Side-chain changes in a minibinder against an HxlR family regulator

The starting design is an 81-residue helical minibinder, modelled against the helices and a proline-containing loop of an HxlR family transcriptional regulator from Bacteroidota. All structures and outcomes here are computed predictions, untested by experiment.

Target sequence: MKKIVNEDTDCPIKRTLDIIGGKWKLRLISQIGKETRRYGELKKLIPEISEKMLIQELKSLVAFGIVKKKSFKEIPPRVEYTLSEKGFEVLPIIEIMKEFGKAN

Starting design: MLERIEAYLERFKEFFPQYDEEMLAQLAAMDDEEYKAAGYAYIAMLKEDGFSPELIEIAEGFLDGDDKAGYIEFLRELSKQ

Here is the predicted structure of the unmutated complex.
């Protein structure tokens, strides 16, 4: 096998980080978990995140198919966030990261 | 007081629940008790979710003053682009 000349563009770790990387995404995924959440609940669960960042991070997670946004046309209207099947696959990864963090 | 409400709404439009015309018609058909209960429930949710305090105060003003038509028009304006 020859060396990969441009590993950063084909690296599975980089692809993962492009989707769920950064300061807030994994925490948001963890706080959603198996639950159904509203925007304000997420803000309360991560009080140090700015409104701007929460919006940006949620938008990104929805666009990547990690989080599902559900709109209910009832009175009053309601919007809920849940993990997709792909988002659930991230939870075991988060558990391993938590164990590393506890030890370090 | 000067406000940047339009820029704020563009940012939040995807993430906040909004009334469409069908829903506004349903709200308009409700009696006074029902529409106010729905209105205050909506405002309580918006407050909890961190929606603009200025817009919340305006919405509360319509409900407190029992101005159903004003409230419905306010909701319509929130959903416009």

On one side of the interface, binder F12, F15 and F16 cover a patch that includes target Y39, E51 and I55, while binder E14 forms a salt bridge with target K59. On the other, binder P17, Y19, M23, Q26, M30, A41 and Y42 gather around the target's I75, P76 and P77. Further salt bridges join binder D20 to target K73, and binder E48 and D49 to target R38. Each round mutates the parent, meaning the best binder design so far, and is judged against it.

In round 1, Y42L is computed to be unfavorable. The tyrosine rests against target P76 and P77, whereas the leucine variant cannot be placed reliably on the target. Aromatic rings stack well on proline, and leucine probably cannot supply the same broad face.

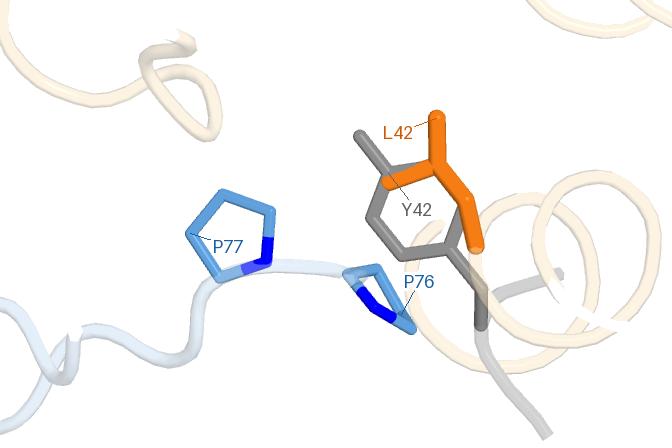
Y42L beside target P76 and P77, with the old side chain in gray, the new one in orange and target residues in blue. These views use one predicted model apiece and draw its polar contacts as dashes; only those that persist from model to model count as bonds in the text.

Round 2 makes F16L, and computed binding goes up sharply. The phenylalanine lies against target Y39, while the leucine only grazes target V79. Binder F51 now meets target Y39 and binder E14 settles against target K59, although binder M23 loses touch with target I75. The smaller side chain may let its neighbors fit better. This variant becomes the parent.

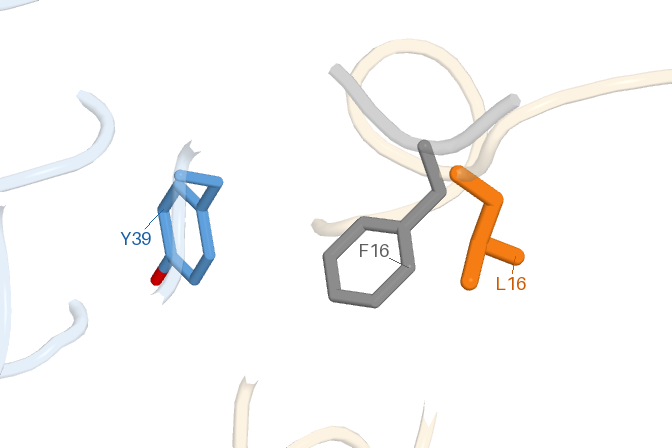
F16L shown with target Y39.

The pair P17Q/M23W, in round 3, is predicted to be severely damaging. In the parent, P17 touches target P77, R78 and V79, and M23 touches target K73 and P77. The variant has no dependable binding geometry. Lost proline rigidity or added tryptophan bulk could be responsible, but the round does not separate them.

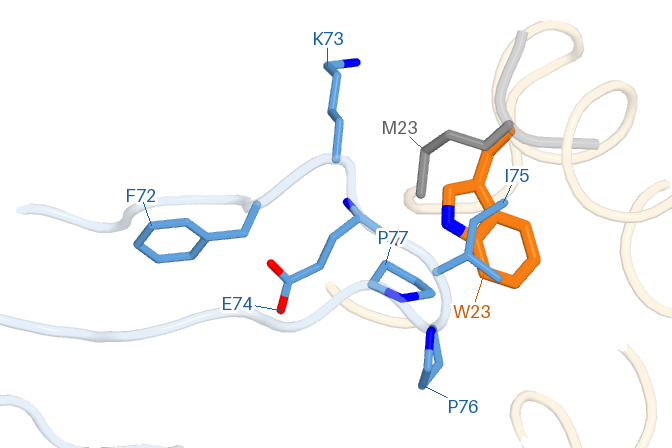
M23W, with the variant laid onto the parent's pose, beside target F72 through P77.

Round 4 introduces F12Y, which is disfavored by the calculation. Tyrosine keeps the ring's contacts with target E51 and I55, reaches target Y39 and donates a hydrogen bond to E51. Elsewhere, binder P17 parts from target V79, so the local gains may come at a cost to the wider fit.

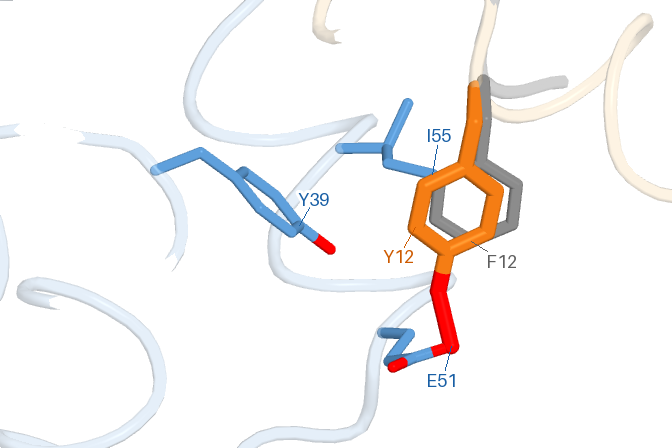
F12Y among target Y39, E51 and I55.

With Y42E in round 5, computed binding goes down steeply. The ring that covers target P76 and P77 is gone, and again no reliable complex emerges. Like leucine, glutamate lacks an aromatic face, and it also brings a charge that the prolines are unlikely to accommodate.

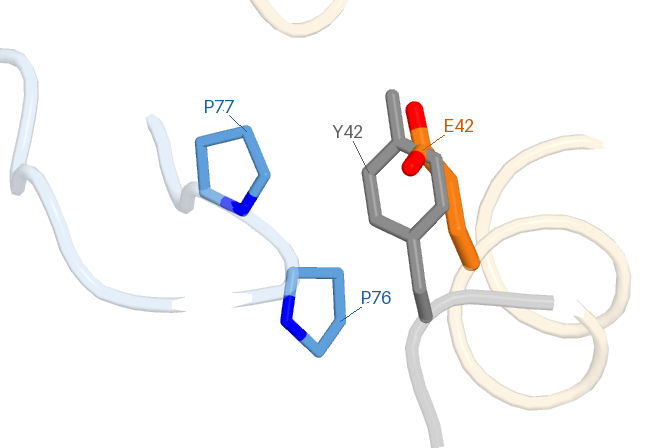
Y42E next to target P76 and P77.

Q26E, in round 6, is computed to be strongly unfavorable. Both side chains touch target I75, but the binder shifts. Its P17 leaves target R38's neighborhood of the interface less well covered by losing target R78, its D49 leaves target G40, and its E48 loses a backbone hydrogen bond with target K44. As glutamate and glutamine are similar in size, the likely cause is a charge placed beside nonpolar isoleucine.

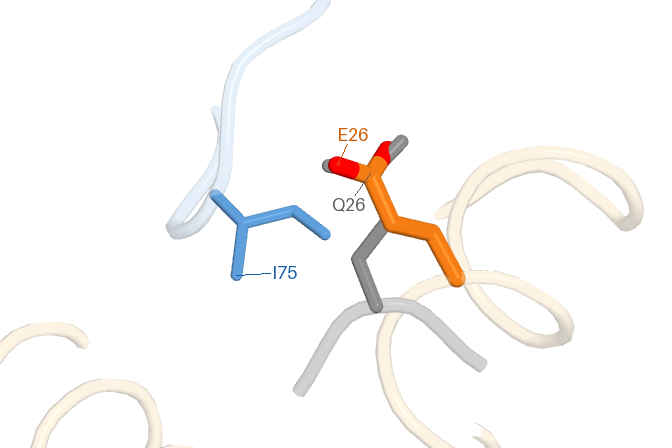
Q26E beside target I75.

Round 7 tests D20W, and the calculation disfavors it heavily. The salt bridge from aspartate to target K73 is removed, and the binder's placement becomes uncertain. A large neutral ring seems a poor substitute for a small acid facing lysine.

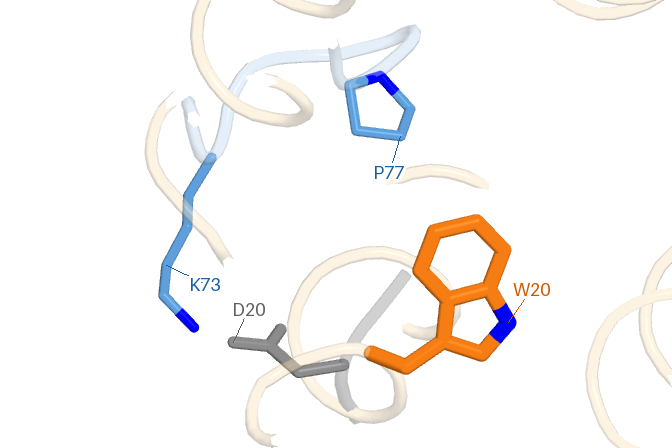
D20W, with the variant superimposed on the parent's pose, near target K73 and P77.

In round 8, Q26I is predicted to be damaging. Isoleucine maintains the contact with target I75, but binder F15 pulls away from target K59 and Y81. Pairing nonpolar side chains looks reasonable locally, yet the branched shape may disturb how the rest of the binder sits.

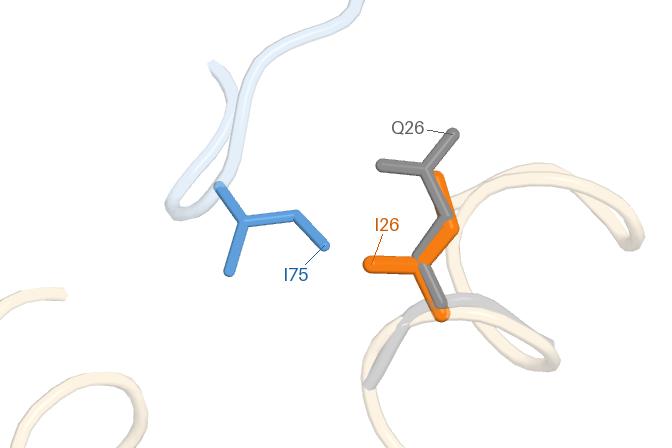
Q26I shown with target I75.

Round 9 brings A38Y, and computed binding falls by a large margin. The binder's alanine only brushes target I75 and P76. Tyrosine presses on I75, and binder M23 also regains that residue, while binder P17 loses target V79. There may be too little room for a ring without displacing the target loop.

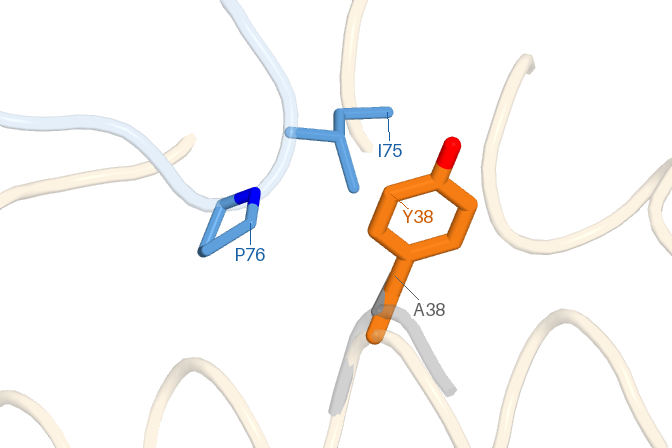
Binder mutation A38Y near target I75 and P76.

The calculation disfavors F15Y in round 10. Phenylalanine contacts target Y39, I55, L58, K59 and Y81. Tyrosine gives up Y39 and L58, and binder E14 no longer packs against target K59. The added hydroxyl plausibly makes the side chain too long or too polar for this site.

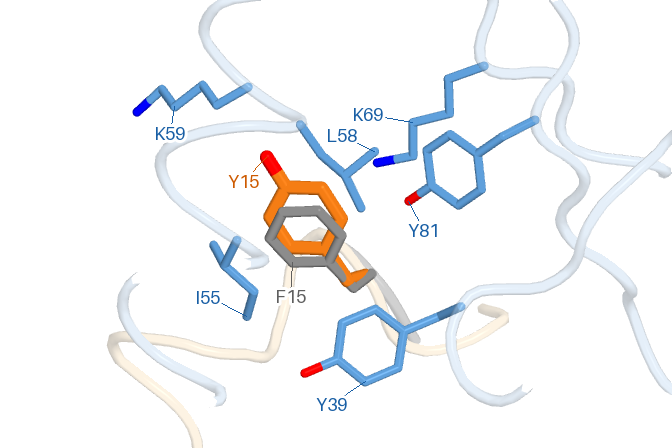
F15Y among target Y39, I55, L58, K59, K69 and Y81.

In round 11, M23V is predicted to be highly damaging. Methionine lies along target K73 and P77, but with valine no convincing bound arrangement is found. A short, branched side chain probably cannot follow the loop as flexible methionine does. The parent still carries only F16L.

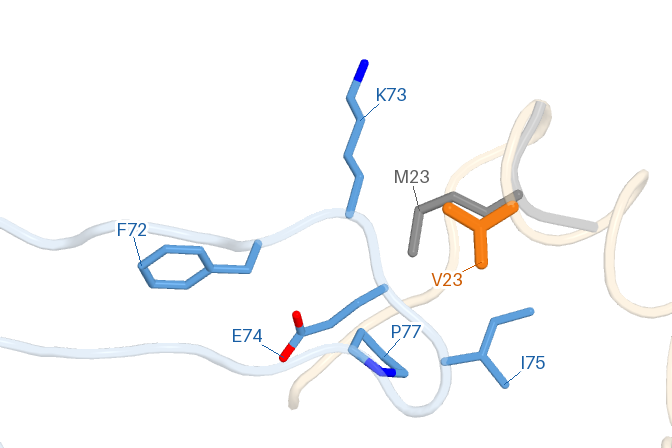
M23V beside target F72, K73, E74, I75 and P77.

Round 12 makes F15V, which is computed to be favorable. Valine retains target Y39 and I55 while giving up L58, K59 and Y81, so the contacts alone do not explain the gain. Taken with F15Y, the result suggests that a compact nonpolar group suits this position. F15V joins F16L in the parent.

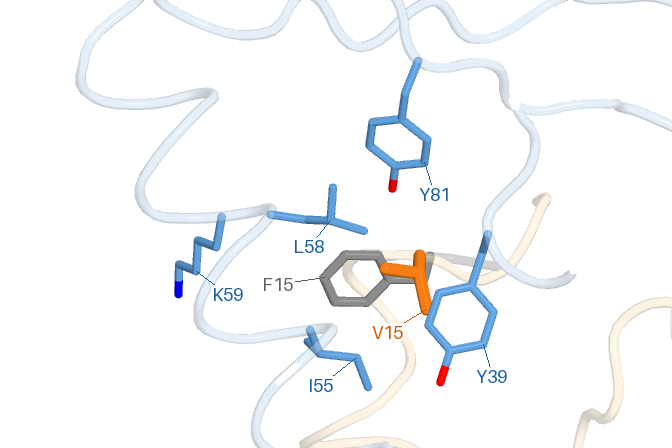
F15V with target Y39, I55, L58, K59 and Y81.

With M23K/L27M in round 13, computed binding goes down. Residue 23 keeps target K73 but exchanges target P77 for E74 and I75, and residue 27 goes from a glancing to a fuller contact with I75. The salt bridge between binder D20 and target K73 disappears. The new lysine may disrupt that charge pair, although neither mutation is tested alone.

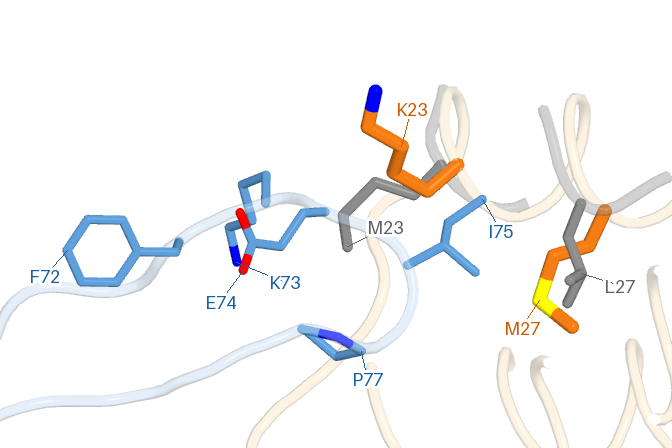
M23K/L27M alongside target F72, K73, E74, I75 and P77.

F12R, in round 14, is computed to be unfavorable. Arginine forms a salt bridge with target E51 but loses the phenylalanine's contact with target I55. The charge pair apparently does not repay the lost nonpolar packing.

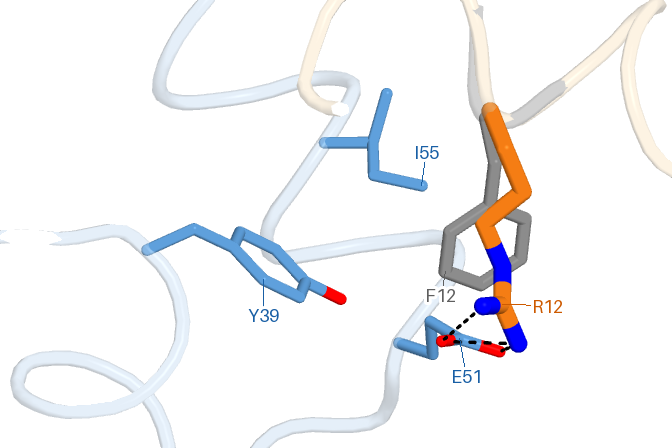
F12R near target Y39, E51 and I55.

Round 15 combines L9R/F12Y and is strongly favored by the calculation. Binder residue 9 has no persistent target contact as either leucine or arginine. Y12 keeps the ring against target E51 and I55 and adds a hydrogen bond to E51. Elsewhere, binder R11 gains a salt bridge with target E51, binder M23 returns to target I75, and binder G50 makes a backbone hydrogen bond with target K43. Binder D20 loses its packing against target K73 but keeps the salt bridge.

Both mutations enter the parent. F12Y alone is disfavored in round 4, but that parent still has F15. The different outcome could therefore reflect R9, the neighboring V15 or their combination with tyrosine, and neither new mutation can be given sole credit.

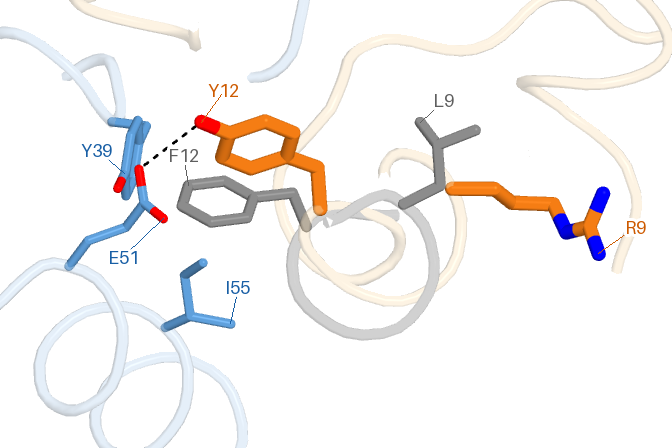
L9R/F12Y shown with target Y39, E51 and I55.

In round 16, Y12H is predicted to be damaging. Histidine preserves the hydrogen bond to target E51 and the contact with target I55, but no longer packs against E51, and binder R11 loses its salt bridge there. The larger tyrosine ring may hold the glutamate where arginine can reach it. The parent keeps Y12.

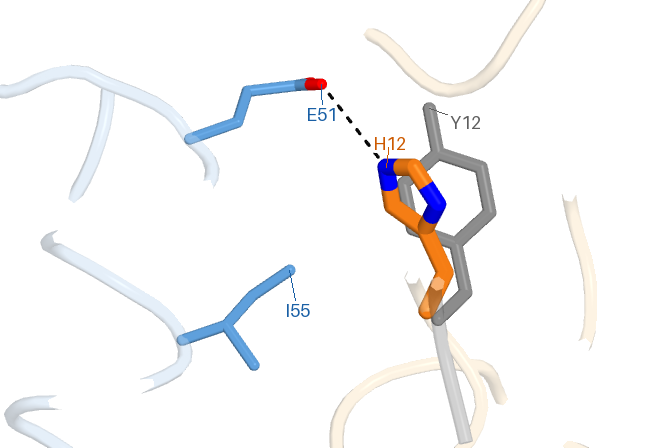
Y12H beside target E51 and I55.

The best design is the round 15 variant, L9R/F12Y/F15V/F16L relative to the start. Its computed binding is far better than the starting design's, and its interface is predicted with confidence.

Final design: MLERIEAYRERYKEVLPQYDEEMLAQLAAMDDEEYKAAGYAYIAMLKEDGFSPELIEIAEGFLDGDDKAGYIEFLRELSKQ

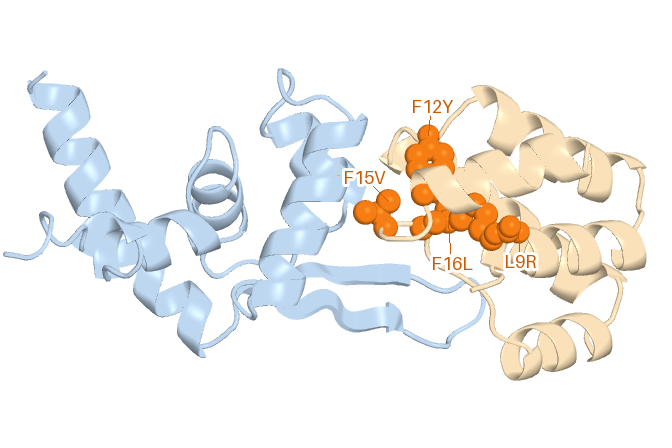
The whole final complex, with the target in pale blue, the binder in pale orange and side chains that differ from the start as orange spheres.

The predictions favor a binder that closely surrounds the target loop from K73 to P77. That means an aromatic Y42 against the prolines, a flexible nonpolar M23, a neutral Q26, a small A38 and an acidic D20 opposite the lysine, supported by binder P17 and Y19. The changes to avoid are removing the ring at binder position 42, shortening 23, placing an acid or a branched hydrophobic residue at 26, and adding a large ring at 20 or 38.

At the target's Y39, E51 and I55, the predictions favor modest aliphatic side chains, V15 and L16, over phenylalanines. Binder position 12 does best with a ring that packs on both target E51 and I55, which in the company of R9 and V15 is tyrosine, while arginine and histidine each fall short of their parents. Around these patches, the best modelled interface pairs binder R11 with target E51, and the binder acids E14, E48 and D49 with target K59, K44 and R38, respectively.